The binder covered a largely helical surface of a bacterial TIR domain-containing protein, where a leucine-rich patch lay between a histidine and basic residues on one side and a tryptophan-bearing loop on the other. Every structure and outcome reported here was predicted by computation, and none was measured.

Target sequence: MKPRKGVFLSHSTKDRKFVLSLARTLKGHRIPYWYSATHIAIARQWHDEIGKALKRCDWFLVVLTPDAVKSDWVKRELLFALSDNRYNKRIIPLLLKNCNYSDISWTLPSFQFVDFRNDIEAGFCRLFRLWGIVFKPAPKNLRRKKQKKRGQSR

Starting minibinder, 90 residues: SEAADVRKVLRQVRRANRRFLRRLKRAAKTGTDEEVLEVAMVFLSELNAILKKAPPSASGETKAWYIRLYRGLLEYIVDLLFEVYRARAQ

This is the structural model for those sequences.
């Protein structure tokens, strides 16, 4: 089932490089996304902001890493998502690094996860396949190819 | 036995819930919205620990039951949090 309203991106601030790539890929496939602008500034009024953000979205992605396991924000976001019937069967764990993700929520091992550990493009392909969308690689492959040609001139 | 394991999990959950309700009542009276949320997050941490220690050999039906229990408890926590927040907004 394709995202219609938007995709909530739950992650540790330390995983920002991957999350920016994920956001860029979602944008390239015209999938709206939301991630916390206040990911670092915690605790005040966050219960209201989480509620508002979850109303704007219909899918929830959680990026699983050791840093995410240690993140109170990831745990709080997932508490609200798991308790919200709108997200029933619409929470996808993205396994980016080996970690004890059952420490975030005991139920995470029972979810259909997408494995990104060894092949990022295969991870995107599997994620978009769950939505019935053909994955098209990002333009950054063009930048790498162009850069490689310049290096070959020596 | 599986039934004994389930009864042990339920005793631990009931004990944790009594602590949660006591702490929530105190935080609702004198705490900030953030302190109220923290009480809920401690309870969630305790639930995760209880269920991680449940025997891994549990049948598929028993595991499905634990998942339903856990999700029901999460809804219960969030419902109680919003009852506190709503009462404060009046």
């Amino acid at each position: 089932m394709k995202p219609r309203k938007g995709v909530f991106l739950s992650h540790s601030t330390k995983d920002r490089k991957f999350v920016l790539s994920l956001a860029r890929t979602l944008k390239g496939h015209r999938i709206p996304y939301w991630y916390s602008a206040t990911h670092i500034a915690i605790a005040r009024q966050w219960h209201d902001e989480i509620g508002k953000a979850l109303k704007r979205c219909d899918w929830f992605l959680v990026v699983l890493t050791p840093d995410a396991v240690k993140s109170d924000w990831v745990k709080r976001e997932l508490l609200f998502a798991l308790s919200d019937n709108r997200y029933n069967k619409r929470i996808i764990p993205l396994l980016l690094k080996n970690c004890n993700y059952s420490d975030i929520s005991w139920t995470l091992p029972s979810f259909q996860f997408v494995d990104f550990r060894n092949d990022i493009e295969a991870g995107f392909c599997r994620l978009f396949r769950l939505w019935g969308i053909v994955f098209k690689p990002a333009p950054k492959n063009l930048r790498r190819k162009k850069q490689k040609k310049r290096g070959q001139s020596r | 036995s599986e039934a004994a394991d389930v009864r042990k999990v339920l005793r631990q959950v009931r004990r944790a819930n009594r602590r949660f309700l006591r702490r929530l009542k105190r935080a609702a009276k004198t705490g900030t919205d953030e302190e109220v949320l923290e009480v809920a997050m401690v309870f969630l941490s305790e639930l995760n620990a209880i269920l991680k220690k449940a025997p891994p050999s549990a049948s598929g039906e028993t595991k499905a039951w634990y998942i339903r229990l856990y999700r029901g408890l999460l809804e219960y926590i969030v419902d109680l949090l919003f009852e506190v927040y709503r009462a404060r907004a009046q």

The binder met this surface with its second and third helices. Its L44, L74 and V78 surrounded target L79, its L51, Y66, I67 and Y70 gathered around target W106, and its D33 and Y85 lay against target H47. Each variant was made from and compared with the parent, the best design at that point.

L74W, in helix 3, was predicted to impair binding. The leucine had rested against target L79, L82 and S83, whereas the variant could not be placed reliably on the target. The indole was probably too large for this central site, and the starting design remained the parent.

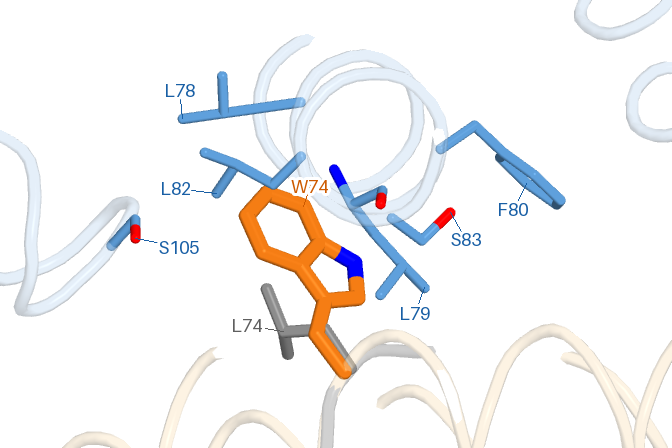
L74W laid onto the parent's pose near target L79, L82 and S83, with the old side chain gray, the new one orange and target residues blue. In every panel, a dashed line is a polar contact in that particular model; only those that persist from model to model count as bonds in the text.

With L51F in helix 2 and E75R in helix 3, the modelled interface improved greatly. F51 preserved the leucine's packing and backbone hydrogen bond with target W106, perhaps offering the indole a broader surface. E75 had lain against target S83, while R75 only grazed target S83 and N85. Binder Y70 also gained a hydrogen bond to the W106 backbone, and binder F82 reached target H47. Neither mutation could be credited alone, and both were carried forward.

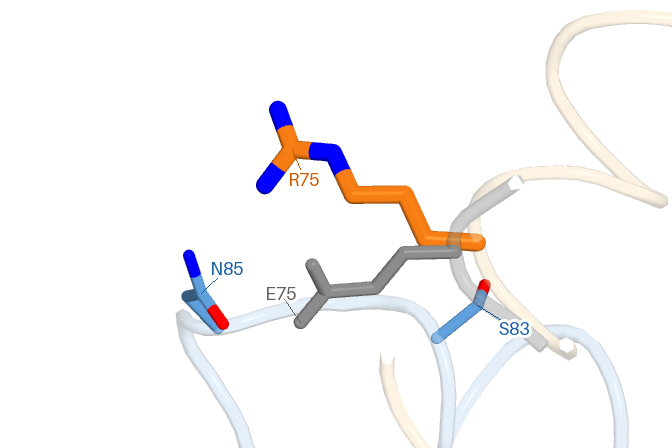
E75R beside target S83 and N85.

M41Y, in helix 2, caused the modelled interface to deteriorate sharply and was discarded. Methionine had lain along target K75 and R76, but tyrosine yielded no dependable binding arrangement. A flexible side chain may follow the aliphatic stems of these residues more easily than a rigid ring.

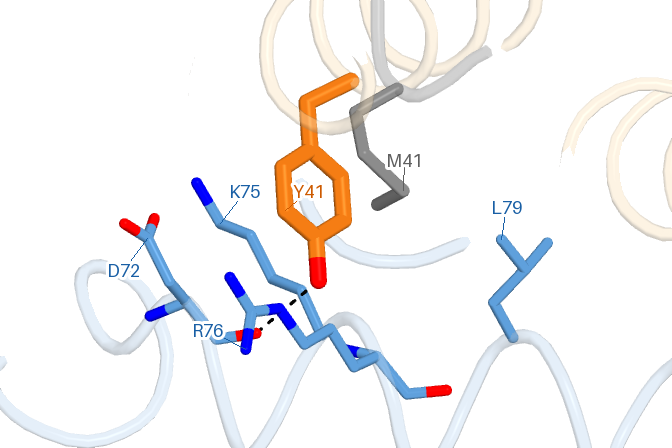
M41Y with target D72, K75, R76 and L79.

The combination of K52R in helix 2 and I67P in helix 3 was predicted to impair binding and was not kept. Arginine maintained the salt bridge to target D103, and proline still touched target W106, so the contacts did not explain the result. Proline lacks a backbone amide hydrogen and may have destabilized the helix, although its effect was not isolated.

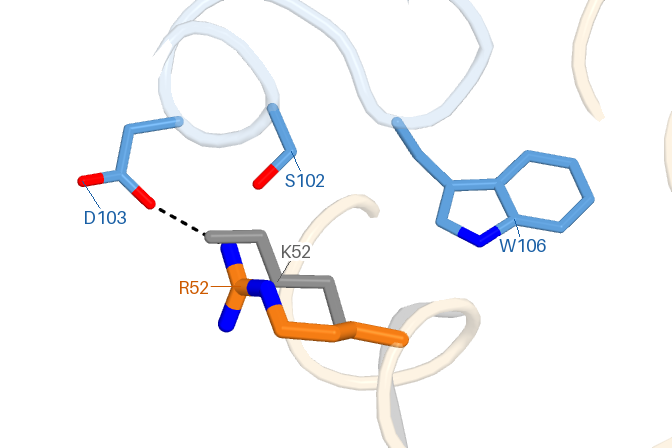
K52R near target S102, D103 and W106.

When F82I and A89W were introduced into helix 3, the modelled interface deteriorated, and the parent was retained. Isoleucine gave up the phenylalanine's packing against target H47 and F80, while the tryptophan reached target Q45 from a previously unengaged position. Binder M41 also lost contact with target K75 and R76. These losses may have outweighed the gains.

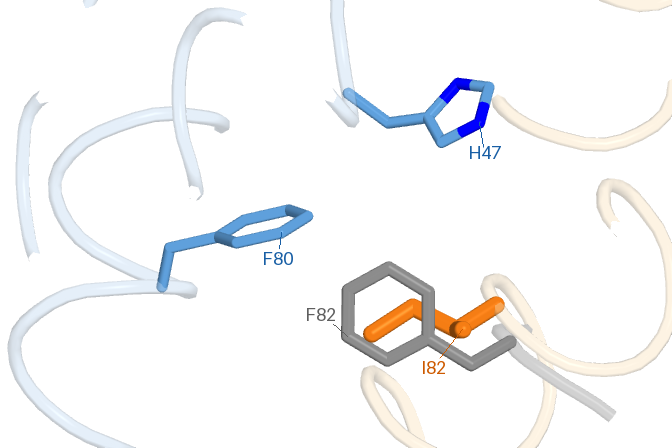
F82I with target H47 and F80.

F51V together with A89D was predicted to impair binding severely, and both were set aside. No reliable complex emerged. Because F51 had packed against target W106 and A89 had no stable partner, the smaller, helix-disfavoring valine was the likelier cause, though the added charge could have contributed.

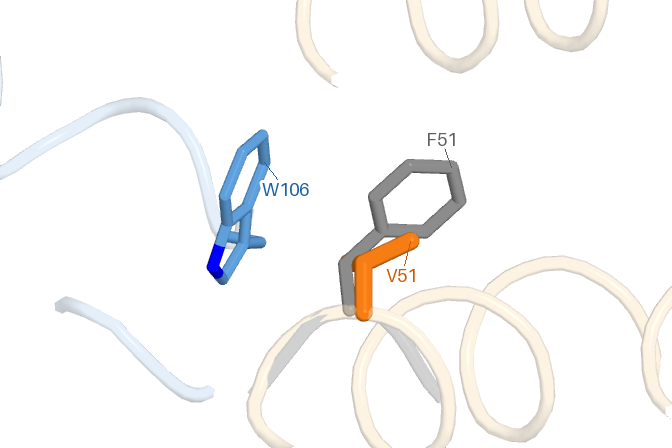
F51V beside target W106.

The modelled interface deteriorated markedly with R71W, in helix 3, leaving the parent unchanged. Arginine had only skimmed target L82 and N88, and tryptophan made similarly light contact with target L82 and T107, while binder E38 gained a salt bridge to target R76. These changes did not account for so large a decline. A bulky aromatic may simply suit this partly polar edge poorly.

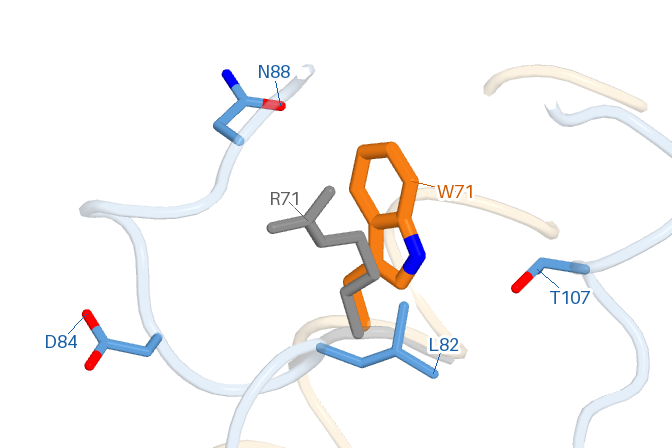
R71W among target L82, D84, N88 and T107.

F82D, in helix 3, was predicted to improve binding substantially, and this variant became the parent. Aspartate replaced the ring's packing against target H47 and F80 with only a glancing contact to H47. Elsewhere, binder D33 met target R44, and binder E34 packed against target A43 and bonded to its backbone. E34 lost its salt bridge to target R76, and binder F51 and Y70 lost their hydrogen bonds to target W106. A small acidic residue near the histidine may have let this end of the binder settle more favorably.

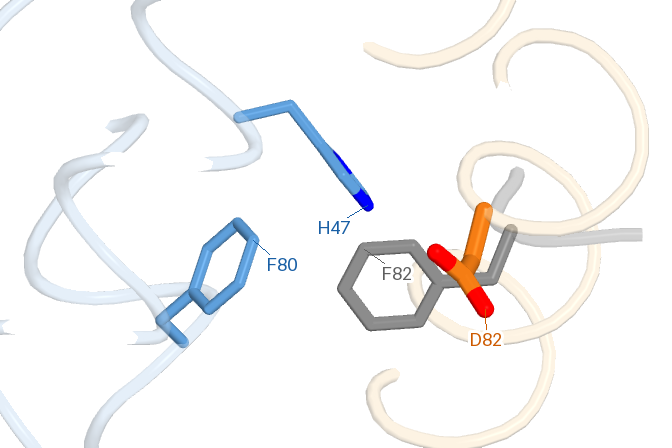
F82D with target H47 and F80.

Pairing N48Q in helix 2 with Y70F in helix 3 made the modelled interface deteriorate greatly, and neither was adopted. Glutamine kept the asparagine's contacts with target S105 and W106 and added a hydrogen bond to the backbone of target I104. Phenylalanine still lay against target W106 and T107 but lacked the hydroxyl that had bonded to S105. Either that loss or the longer amide could have disturbed the fit to the loop.

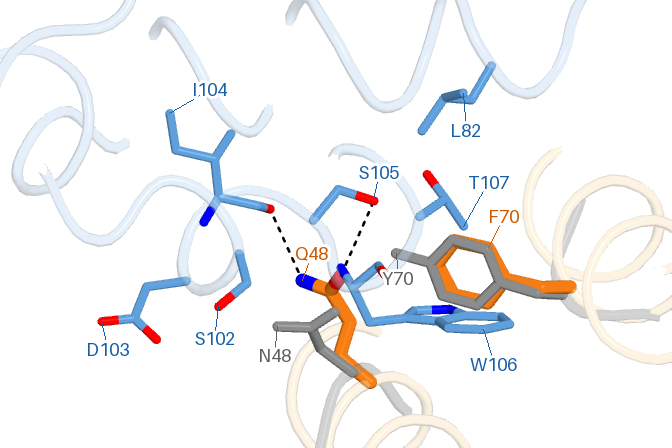
N48Q and Y70F near target I104, S105, W106 and T107.

N48Q with Y85D, near the end of helix 3, was predicted to impair binding strongly and was rejected. Glutamine again bonded to the backbone of target I104 and W106, but no longer packed against S105. Y85 had covered target R44 and H47, whereas aspartate engaged only H47, with a new hydrogen bond. Binder contacts from E34 and L37 to target A43, and from Y66 to target W106, were also lost. The added hydrogen bonds apparently did not compensate for reduced packing.

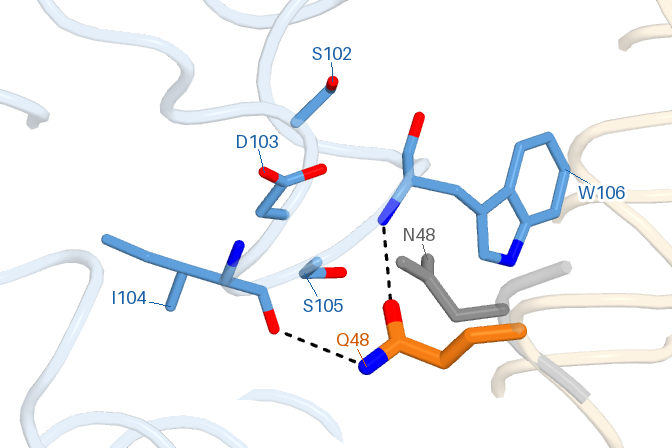
N48Q alongside target S102 through W106.

In the variant carrying E34W and N48T, both in helix 2, the modelled interface deteriorated steeply, so the parent stood. Tryptophan spread over target A41, I42, A43 and W73, bonding to the backbone of A41 where glutamate had bonded to that of A43. The shorter threonine lost the hydrogen bond to the backbone of target W106 and scarcely reached the loop. That loss was a plausible cause, although the tryptophan could not be excluded.

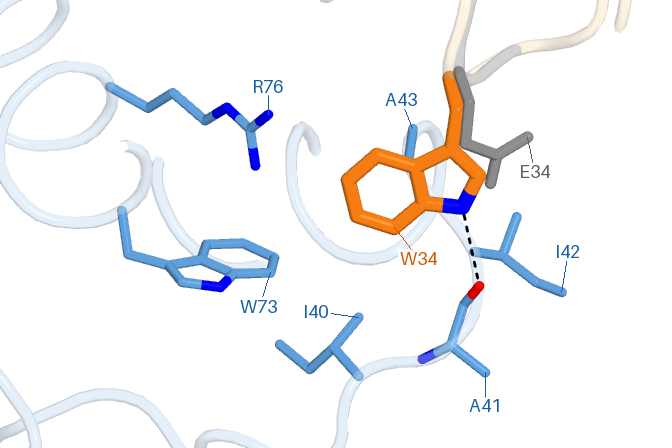
E34W with target A41, I42, A43 and W73.

V78W and Y85L, both in helix 3, were predicted to impair binding greatly and were dropped. Tryptophan added target H47 and R76 to the valine's partners, L79 and F80, and leucine preserved the tyrosine's contacts with target R44 and H47. However, binder E38 and D82 came close to target D72 and D48, respectively, and binder D33 left R44. The added bulk may have shifted the binder into a position where like charges repelled.

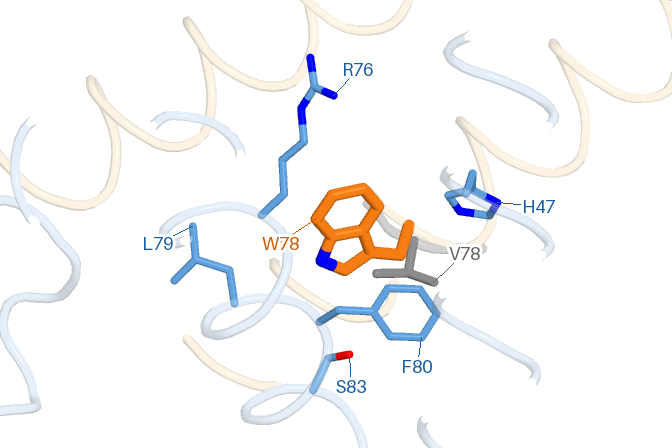
V78W among target H47, R76, L79 and F80.

E38Q in helix 2 and Y76S in helix 3 left predicted binding essentially unchanged and were not retained. Neither position held a consistent target contact before or after mutation, which probably explained the tolerance. Binder L44 regained contact with target L79 without evident benefit.

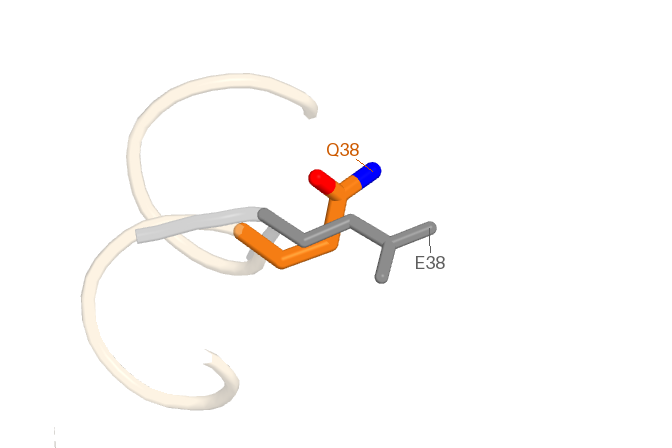
E38Q, with no target residue close enough to be drawn.

With L44S and P55A, both in helix 2, the modelled interface improved, and the pair entered the parent. L44 had only brushed target K75 and L79, and serine stayed marginally in touch with L79. Alanine packed against target W106, which proline had not steadily contacted. Target L79 also gained binder M41 as a partner and lost binder V78. Replacing proline may have regularized the helix beside W106, but the two contributions were not separated.

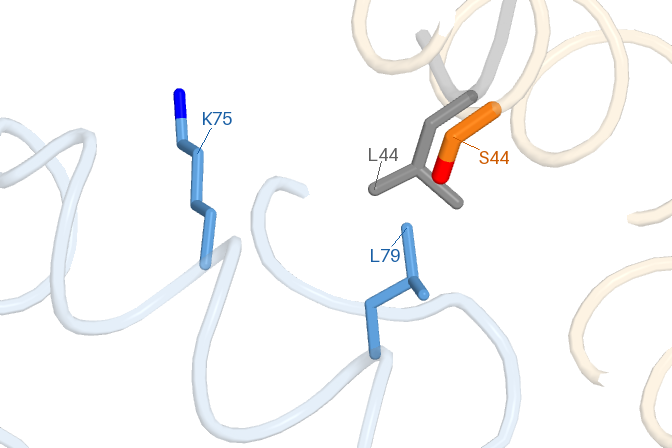
L44S near target K75 and L79.

A55V made no appreciable difference to the modelled interface, so alanine was kept. Both side chains lay against target W106, suggesting that a small nonpolar residue sufficed there.

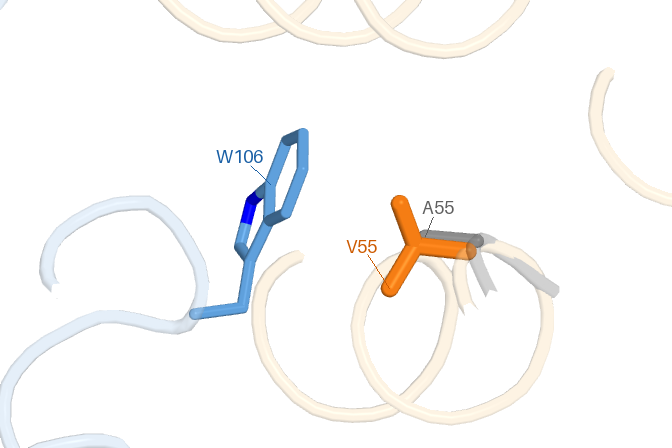
A55V beside target W106.

The best design overall carried L44S, L51F, P55A, E75R and F82D. Its interface was modelled with confidence, and its predicted binding was far better than that of the starting design.

Final sequence: SEAADVRKVLRQVRRANRRFLRRLKRAAKTGTDEEVLEVAMVFSSELNAIFKKAAPSASGETKAWYIRLYRGLLRYIVDLLDEVYRARAQ

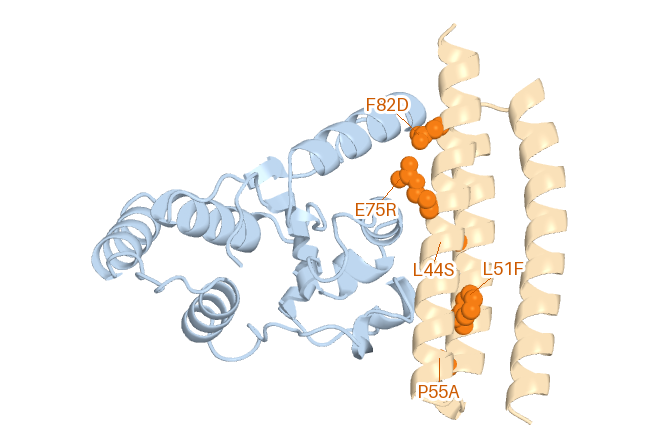
The final complex, with the target pale blue, the binder pale orange and side chains that differ from the start as orange spheres.

Taken together, the predictions favored a binder that enclosed target W106 with aromatic and aliphatic side chains, namely F51, Y66, I67, Y70 and a small nonpolar residue at 55. Binder N48 bonded to the backbone of that loop, and K52 paired with target D103. Every replacement of N48 fared much worse, though always alongside another mutation. In the centre, the preferred designs kept a flexible M41 along target K75 and R76, and moderately sized L74 and V78 over the patch around target L79 and F80. Near target R44 and H47, they had aspartate at binder position 82 and retained Y85.

The predictions disfavored large aromatics at binder positions 41, 71 and 74. Paired mutations argued less directly against tryptophan at 34 or 78, valine at 51 and proline within helix 3. On this surface, side chains that matched the local space and polarity were favored over those that merely touched more of the target.